The target is a phage tail protein from Mesorhizobium, or perhaps one domain of it, and the binder is a nanobody. The site sets a mixed chemical problem. One part is a run of strand that offers backbone hydrogen bonds and alternates charged side chains with small greasy ones. Beside it lies a loop region with a tryptophan, a glycine and prolines. A binder has to satisfy the polar groups and also cover the greasy surface. Everything said here about structure and binding comes from computed models, not from measurements.

Target: MQTFTVELMRDGKAVERAEVQAENAVVAGETWGPVTIPYGEEPDIGEWIRVTHPDGSTTNWFEPAA

Starting nanobody: DVQLVESGGGLVNPGGSLRLSCAASGRTFSDLAFGWFRQAPGKEREFVVAITRGGVTIDAVSLEGRFTISRDNAKNTVYLQINSLRPEDTAVYYCASRGHGRLRSVSEPADYDYWGQGTLVTVSS

Computed backbone of the complex, before any changes:
């Protein structure tokens, strides 16, 4: 278990944030519900999930699943 | 059939701290998620923080982590700790609850089923 910072992103800005204990970034990324693992660059419009690892600099991003 | 009663508001100095309480009754407390919202004069109701049924806390990023929610299931009470108070924190603070839902965000007032009457926090200048 590690502590991740997870953020709900909306149109390029973090709007909701939580600190979560999880086994990995994907599990942490599911704080608001299921996600999919995308390809490509982090978006700058729409809604997505950003996960920051315990080191404070490593990040992942995920798309909310329907 | 959930009743929420806020307390603990009052006049405080800038830089100070305050703890608000929200007593819940009517339904099984452990089945509910809770949020704190606030409304300043002339402004729309603003999300502050929320806590899930499982105890995960979710903050409004714009408020810079100065607001901490907690819950005590044994006392059917939700708390809001407000630190580093500023004059712009002056508002009526509302406790709200929601059941299990499919909505992703916790910051929408329309998604909360029950609301308290609010408690006024005034930060002097």
């Amino acid at each position: 278990m590690q502590t991740f910072t997870v953020e709900l992103m909306r149109d390029g800005k973090a709007v909701e944030r939580a600190e979560v204990q999880a086994e990995n970034a994907v599990v942490a990324g599911e704080t608001w519900g299921p996600v999919t693992i995308p390809y490509g660059e982090e978006p700058d419009i729409g809604e997505w999930i950003r996960v920051t690892h315990p080191d404070g600099s490593t990040t992942n991003w995920f798309e909310p699943a329907a | 059939d959930v009743q929420l009663v806020e307390s603990g508001g009052g006049l405080v100095n800038p830089g100070g701290s305050l703890r608000l309480s929200c007593a819940a009754s009517g339904r099984t407390f452990s089945d509910l998620a809770f949020g704190w919202f606030r409304q300043a004069p002339g402004k729309e109701r603003e999300f502050v923080v929320a806590i899930t049924r499982g105890g995960v806390t979710i903050d409004a990023v714009s408020l810079e982590g100065r607001f901490t929610i907690s819950r005590d299931n044994a006392k059917n009470t939700v708390y809001l700790q407000i630190n580093s108070l500023r004059p712009e924190d002056t508002a009526v603070y509302y406790c709200a609850s929601r059941g299990h839902g499919r909505l992703r965000s916790v910051s929408e007032p329309a998604d909360y089923d029950y609301w308290g009457q609010g408690t006024l926090v005034t930060v002097s200048s």

Numbering runs sequentially along each chain. In the starting model, the binder's CDR2 and the framework just after it lie along the target's strand. I58 packs on E16, D59 pairs backbone to backbone with R17, and V61 does the same with V15 while packing on A14, V15, E16 and R17. From CDR3, the R104 side chain hydrogen-bonds to the backbone of W32 and P34, and S105, V106 and S107 all bond to E16. This design is the first template. A variant replaces it only if it is predicted to bind better.

## Trial 1: positions 59 and 104

Problem: The mutations are D to N at position 59 in CDR2 and R to V at position 104 in CDR3. What is the net effect on predicted binding when the template is altered to give this double variant?

Solution: A large net loss in predicted binding, so the template stays. R104 had been bonding to the backbone of the target's W32 and P34 and packing on W32, G33 and P64, while D59 paired with R17 through its backbone. The variant has no reliably modelled pose, so its new contacts are unknown. A likely factor is that valine's side chain cannot hydrogen-bond.

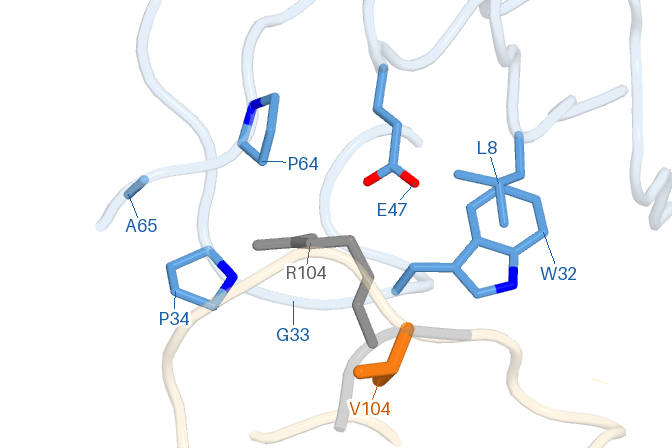
R104V beside the target's W32, G33, P34 and P64, with the old side chain in gray, the new one in orange and the target's residues in blue. Throughout, dashed lines are the polar contacts of just the one model drawn; the text counts only contacts that most of the models share.

## Trial 2: positions 56, 58 and 104

Problem: Three mutations go into the same template: V to M at 56, I to V at 58 (both CDR2) and R to K at 104. What is the verdict on predicted binding?

Solution: Detrimental, by a wide margin, and the template is kept. V56 only grazes the target's A18, V20 and T31, I58 packs on E16, and R104 makes the contacts described above. The model cannot place the variant with confidence. Lysine keeps the positive charge of arginine but has fewer groups for hydrogen bonding, which may matter at 104.

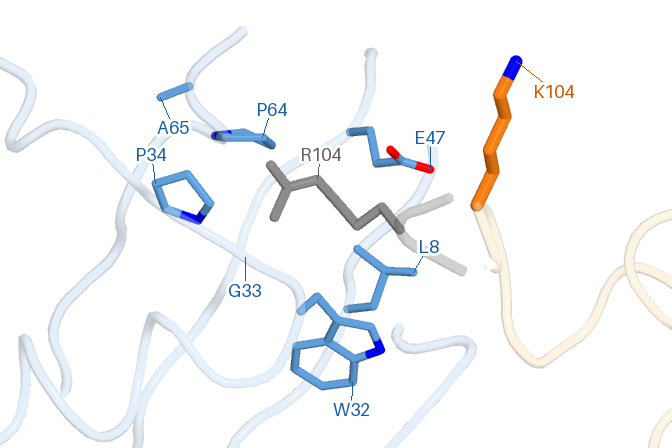
R104K laid onto the earlier design's pose, near the target's W32, P34 and P64.

## Trial 3: positions 58, 59 and 107

Problem: The mutations are I to Y at 58, D to W at 59 and S to Y at 107, the last in CDR3. What is their effect on predicted binding to the target?

Solution: Negative, and strongly so; the template does not change. S107 had bonded to the target's E16 through both backbone and side chain, next to I58 packing on E16 and D59 pairing with R17. No dependable pose emerges for the variant. Three large aromatic rings are probably too bulky for positions that sit this close to the strand.

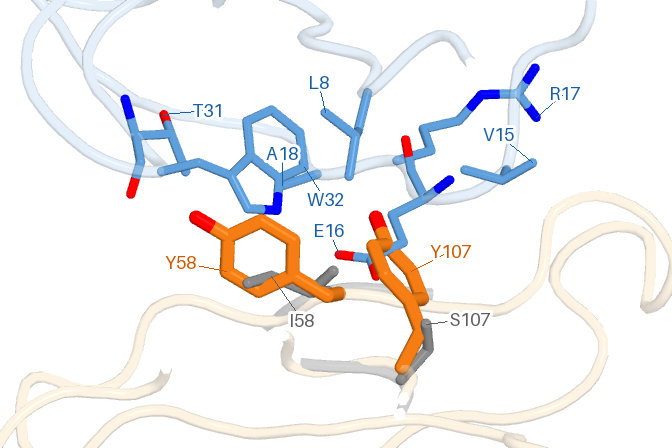
I58Y and S107Y laid onto the earlier design's pose, near the target's E16, R17 and W32.

## Trial 4: positions 58, 59 and 107

Problem: The same three positions now receive small polar residues: I to T at 58, D to S at 59 and S to N at 107. Does this make the nanobody a weaker predicted binder of the target?

Solution: Yes, much weaker, and the template stands. The contacts at stake are those of the previous trial, with the target's E16 and R17, and again the modelled complex is too uncertain to read. Threonine is smaller and more polar than isoleucine, so it probably covers less greasy surface at 58. The three mutations cannot be separated.

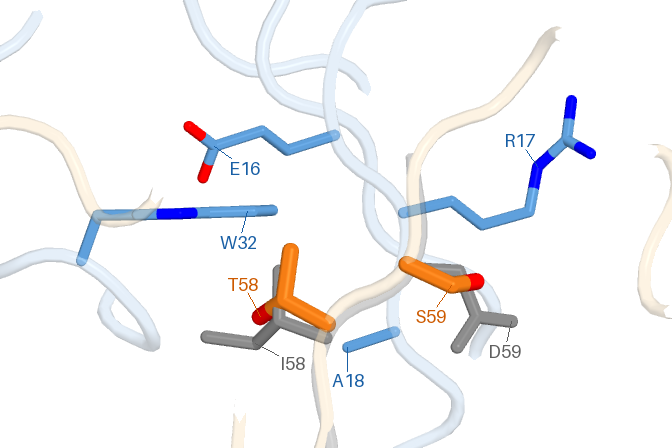
I58T and D59S laid onto the earlier design's pose, near the target's E16, R17, A18 and W32.

## Trial 5: positions 59 and 108

Problem: D becomes I at position 59, and E becomes R at position 108 in CDR3. Say whether the pair raises predicted binding.

Solution: It does, plainly, and both mutations are carried forward. I59 keeps the backbone pairing with the target's R17 and adds side-chain packing on it. Isoleucine's greasy surface can lie against the carbon chain of an arginine, which may explain part of the gain. Position 108 has no steady target contact before or after, so its share is unknown.

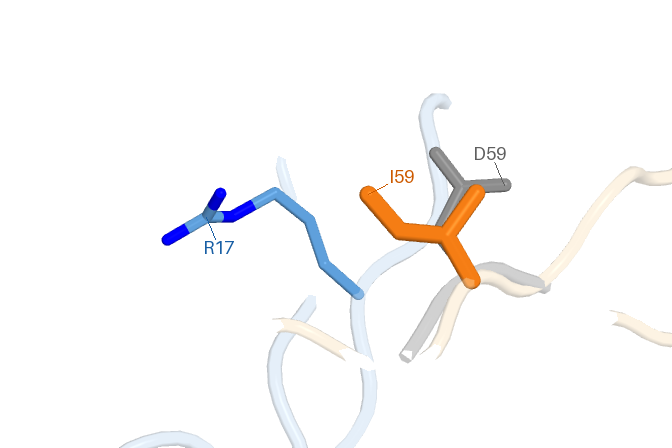
D59I beside the target's R17.

## Trial 6: positions 103 and 105

Problem: Two CDR3 mutations are added to the new template: L to F at 103 and S to T at 105. What is the net effect on predicted binding?

Solution: No net effect, so neither is carried forward. L103 packs on the target's W32, whereas F103 in this model only brushes W32 and G33. T105 preserves the hydrogen bond that S105 makes to E16, as expected when one hydroxyl side chain replaces another. A larger aromatic ring brings no benefit here if it does not settle against the target.

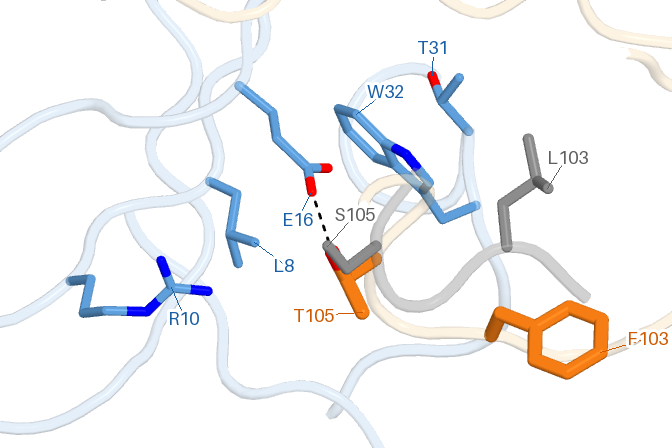
S105T and L103F near the target's E16 and W32.

## Trial 7: positions 55, 102 and 103

Problem: F is tried again at 103 in place of L, now with R to G at 102 beside it and G to N at 55 in CDR2. What is the verdict on predicted binding?

Solution: Beneficial, by a large margin, and all three mutations join the template. F103 now packs on the target's L8, W32, G33, V35, I49 and P64. R102 had packed on P34, while G102 touches the surface only lightly. I58 also gains packing on T31. Losing the bulky arginine may give F103 the room to settle. N55 has no steady contact, and its part is unclear.

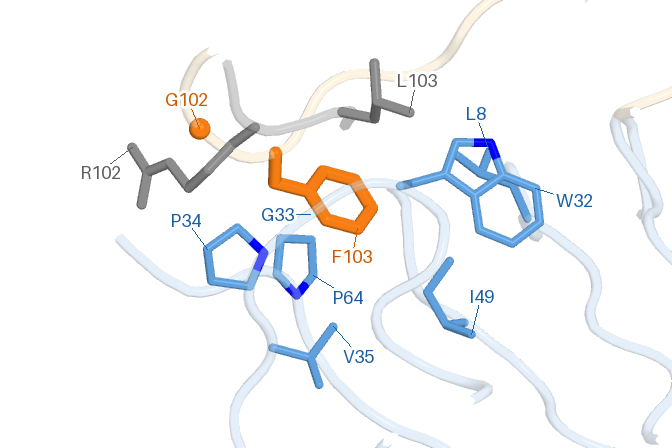
L103F and R102G, with the old binder laid onto the new pose, near the target's L8, W32, V35, I49 and P64.

## Trial 8: positions 58, 59 and 105

Problem: The mutations are I to E at 58, I to V at 59 and S to L at 105. How do they affect predicted binding to the target?

Solution: Negative, and the loss is large; the template holds. In it, I58 packs on the target's E16, T31 and W32, I59 pairs with and packs on R17, and S105 bonds to E16. The variant's pose is too uncertain to show what replaces these contacts. One plausible cause is repulsion, since E58 carries the same negative charge as the nearby E16.

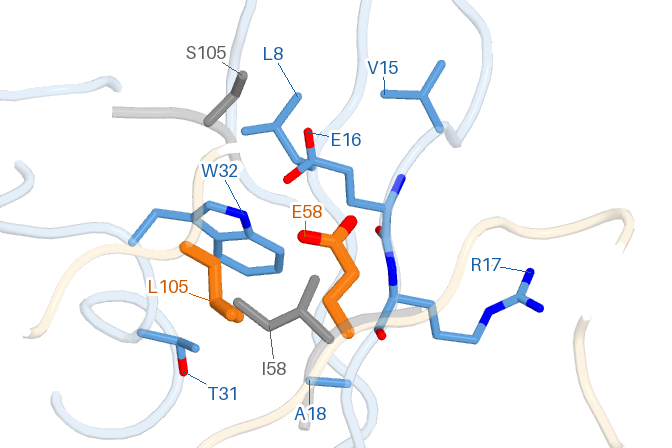
I58E and S105L laid onto the earlier design's pose, near the target's E16, T31 and W32.

## Trial 9: positions 107 and 108

Problem: Two neighbors in CDR3 change, S to K at 107 and R to N at 108. Does this make the nanobody a weaker predicted binder?

Solution: Yes, far weaker, so the template is unchanged. In the current model S107 hydrogen-bonds to the target's R10 and E16, and R108 forms a salt bridge with E47 despite lying close to the like-charged R10. The variant yields no trustworthy pose. Asparagine is neutral and cannot replace that salt bridge, which probably contributes to the loss.

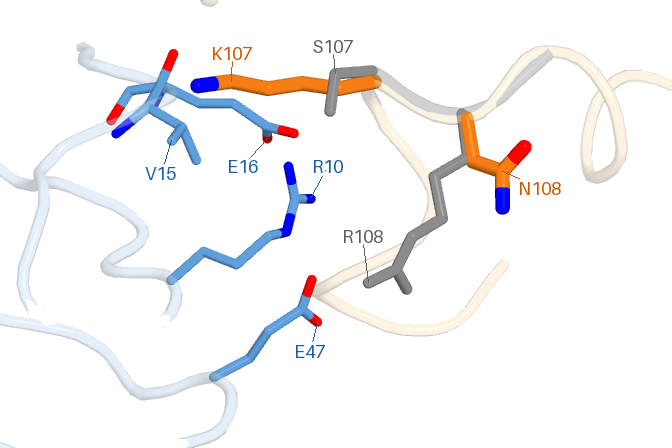
S107K and R108N laid onto the earlier design's pose, near the target's R10, E16 and E47.

## Trial 10: positions 59 and 103

Problem: I becomes E at 59, and F goes back to L at 103. Say whether this raises predicted binding.

Solution: It doesn't; it lowers it greatly, and the template remains. E59 still pairs with the target's R17 and packs on it. L103, however, only skims W32 and G33, where F103 had packed on six residues. I58 loses T31, and the backbone bond between R104 and W32 disappears. The contacts point toward position 103, where leucine lacks phenylalanine's broad aromatic face.

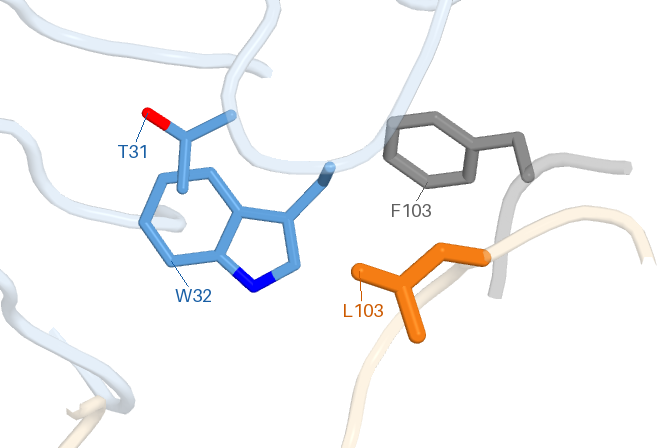
F103L, with the old binder laid onto the new pose, near the target's T31 and W32.

## Trial 11: positions 59, 101 and 103

Problem: The template takes I to D at 59, G to S at 101 in CDR3 and F to I at 103. What is the net effect on predicted binding?

Solution: A large net loss, and nothing is carried forward. D59 keeps its backbone pairing with the target's R17 but no longer packs on it. I103 packs on W32, G33 and P34, yet gives up L8, V35, I49 and P64. I58 again loses T31, and R104 its backbone bond to W32. Isoleucine is smaller than phenylalanine and probably fills this greasy area less well. Position 101 has no steady contact either way.

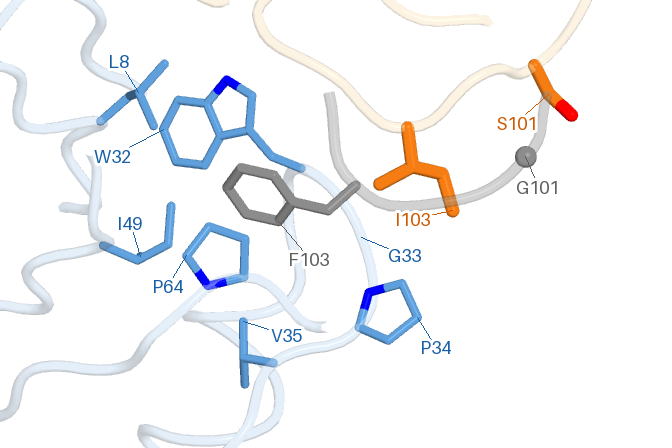
F103I and G101S near the target's L8, W32, V35, I49 and P64.

## Trial 12: positions 103, 107 and 108

Problem: Three CDR3 mutations come together: F to Y at 103, S to N at 107 and R to A at 108. What is the verdict on predicted binding?

Solution: Detrimental, and heavily so; the template stays. At stake are F103's packing among the target's L8, V35 and I49, S107's bonds to R10 and E16, and R108's salt bridge with E47. The modelled pose is not firm enough to say which of them survive. Tyrosine's extra hydroxyl may be unwelcome among greasy side chains, but the trial does not isolate it.

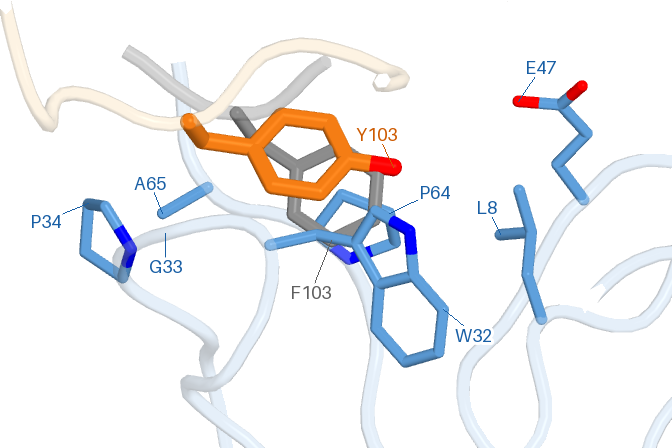
F103Y near the target's L8, W32, G33 and P64.

## Trial 13: positions 58, 102 and 105

Problem: The mutations are I to F at 58, G to L at 102 and S to T at 105. What is the effect on predicted binding?

Solution: Negative, by a large amount, so the template is kept. F58 packs on the target's A18, T31 and W32 but leaves E16. L102 touches the surface as lightly as G102 did, and T105 keeps its bond to E16. The notable change is at the unmutated F103, which loses L8, W32 and G33. The added bulk at 58 and 102 may be what displaces it.

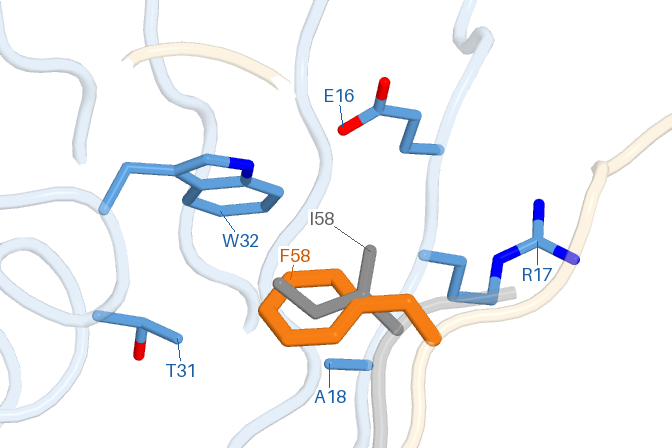
I58F near the target's E16, A18, T31 and W32.

## Trial 14: positions 56, 58 and 104

Problem: V becomes I at 56, I becomes Q at 58 and R becomes I at 104. Does the triple variant bind the target more weakly, as predicted?

Solution: Yes, much more weakly, and the template does not move. I58 had packed on the target's E16, T31 and W32, R104 had bonded to W32 backbone to backbone, and V56 had made only slight contact. No clear pose is available for the variant. Glutamine is polar and probably a poorer partner than isoleucine for the tryptophan.

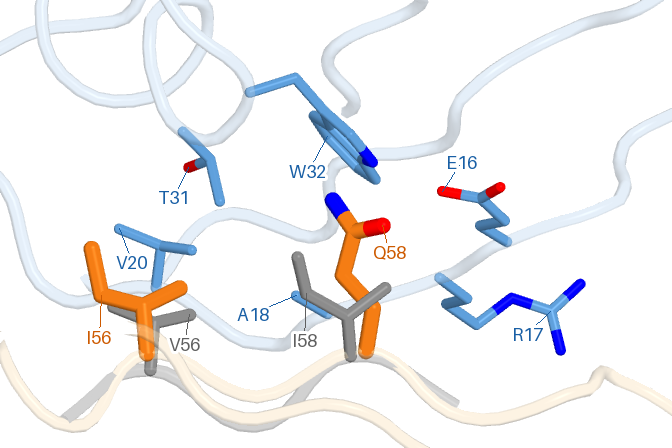
I58Q and V56I laid onto the earlier design's pose, near the target's E16, A18, T31 and W32.

## Trial 15: positions 55, 106 and 107

Problem: The mutations are N to V at 55, V to F at 106 and S to I at 107. Say whether they raise predicted binding.

Solution: They don't; they lower it sharply, and the template stands. F106 and I107 both keep their backbone bonds to the target's E16. F106 shifts its packing from E16 to W32, I107 loses the side-chain bonds to R10 and E16, and I58 lets go of T31. Isoleucine's side chain has no hydrogen-bonding group, a probable part of the cost. Position 55 makes no steady contact before or after.

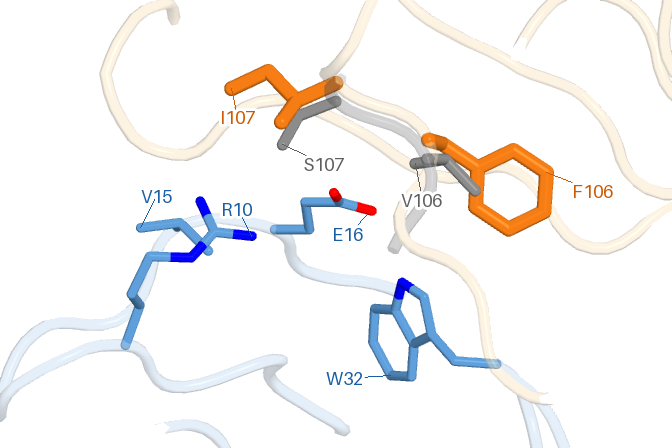
S107I and V106F near the target's R10, E16 and W32.

## Trial 16: positions 33, 57 and 106

Problem: A becomes I at 33 in CDR1, T becomes V at 57 in CDR2 and V becomes A at 106. What is the net effect on predicted binding?

Solution: A plain net gain, and all three mutations are carried forward. A106 keeps the backbone bond to the target's E16 but drops the side-chain packing. F103 gives up L8, G33 and V35, while the R104 side chain regains hydrogen bonds to the backbone of W32 and P34 and packs on G33. Contacts at 33 and 57 do not change, so they do not show which mutation drives the gain.

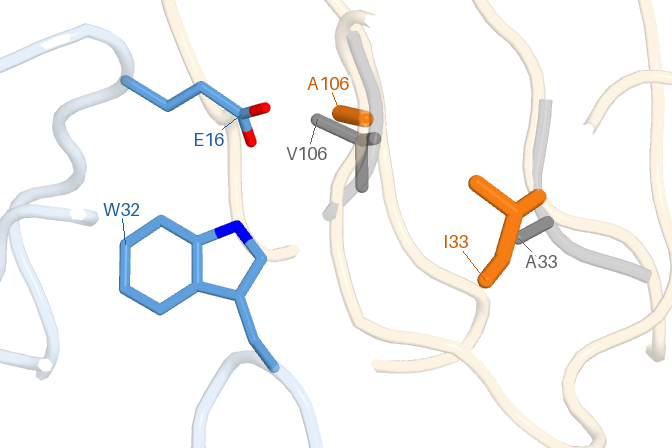
V106A and A33I near the target's E16 and W32.

## Trial 17: positions 57, 59 and 103

Problem: The mutations are V to I at 57, I to R at 59 and F to L at 103. What is the verdict on predicted binding?

Solution: Detrimental, by a wide margin, so the template is unchanged. R59 keeps the backbone pairing with the target's R17 but loses the packing, and L103 only grazes T31, W32 and G33. I58 loses T31, and R104 loses its bond to W32 and its packing on G33. Two like charges at 59 and R17 probably repel. I57 touches the same residues as V57.

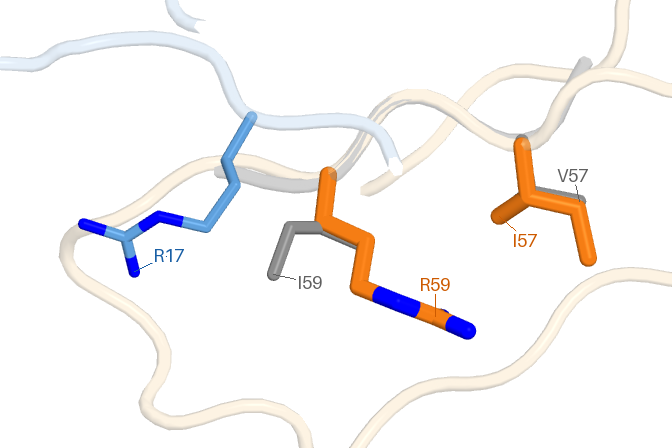
I59R and V57I near the target's R17.

## The final design

The best design is the template from trial 16. It carries A33I, G55N, T57V, D59I, R102G, L103F, V106A and E108R, and is predicted to bind far better than the start.

Final nanobody: DVQLVESGGGLVNPGGSLRLSCAASGRTFSDLIFGWFRQAPGKEREFVVAITRGNVVIIAVSLEGRFTISRDNAKNTVYLQINSLRPEDTAVYYCASRGHGGFRSASRPADYDYWGQGTLVTVSS

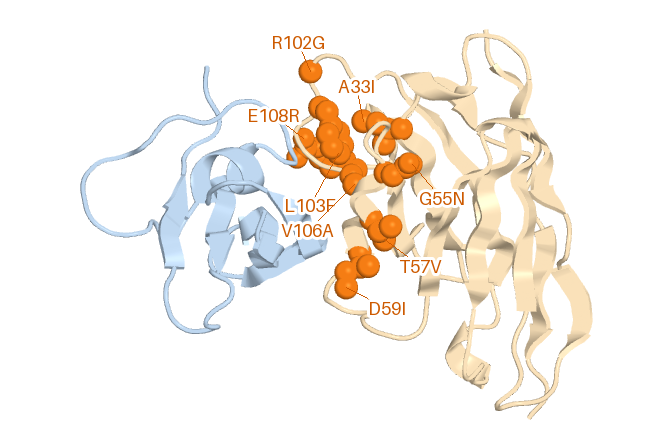
The whole final complex, with the target in pale blue, the binder in pale orange and the side chains that differ from the start as orange spheres.

## What this target wants from a binder

The predictions favor a binder that lines the target's strand with CDR2 and reaches the W32 loop with CDR3. Most mutations came in groups, so these lessons are tendencies, not proofs.

Along the strand, position 58 favors isoleucine, which packs on E16, T31 and W32; valine, threonine, glutamine, glutamate, tyrosine and phenylalanine all appear only in losing variants. Position 59 also favors isoleucine. Its backbone bond to R17 survives several losing mutations, so that bond alone is not enough. V61, never mutated, packs on A14 through R17 and is worth keeping.

At the loop, position 103 favors phenylalanine against W32, with a small neighbor such as glycine at 102. The same phenylalanine brought nothing when arginine was still at 102, although other mutations differed too. Position 104 favors arginine, whose side chain reaches the backbone of W32, P34 and A65; valine, lysine and isoleucine all sit in losing variants.

Around E16, position 105 needs a hydroxyl: serine or threonine keeps the bond. Position 106 works through its backbone and tolerates a small side chain. Position 107 favors serine. Position 108 favors arginine, which pairs with E47; both neutral replacements fall in losing variants.

What to avoid, on this evidence, is negative charge facing E16, positive charge at 59 facing R17, bulky aromatics crowded along the strand, and any change that pulls F103 away from W32.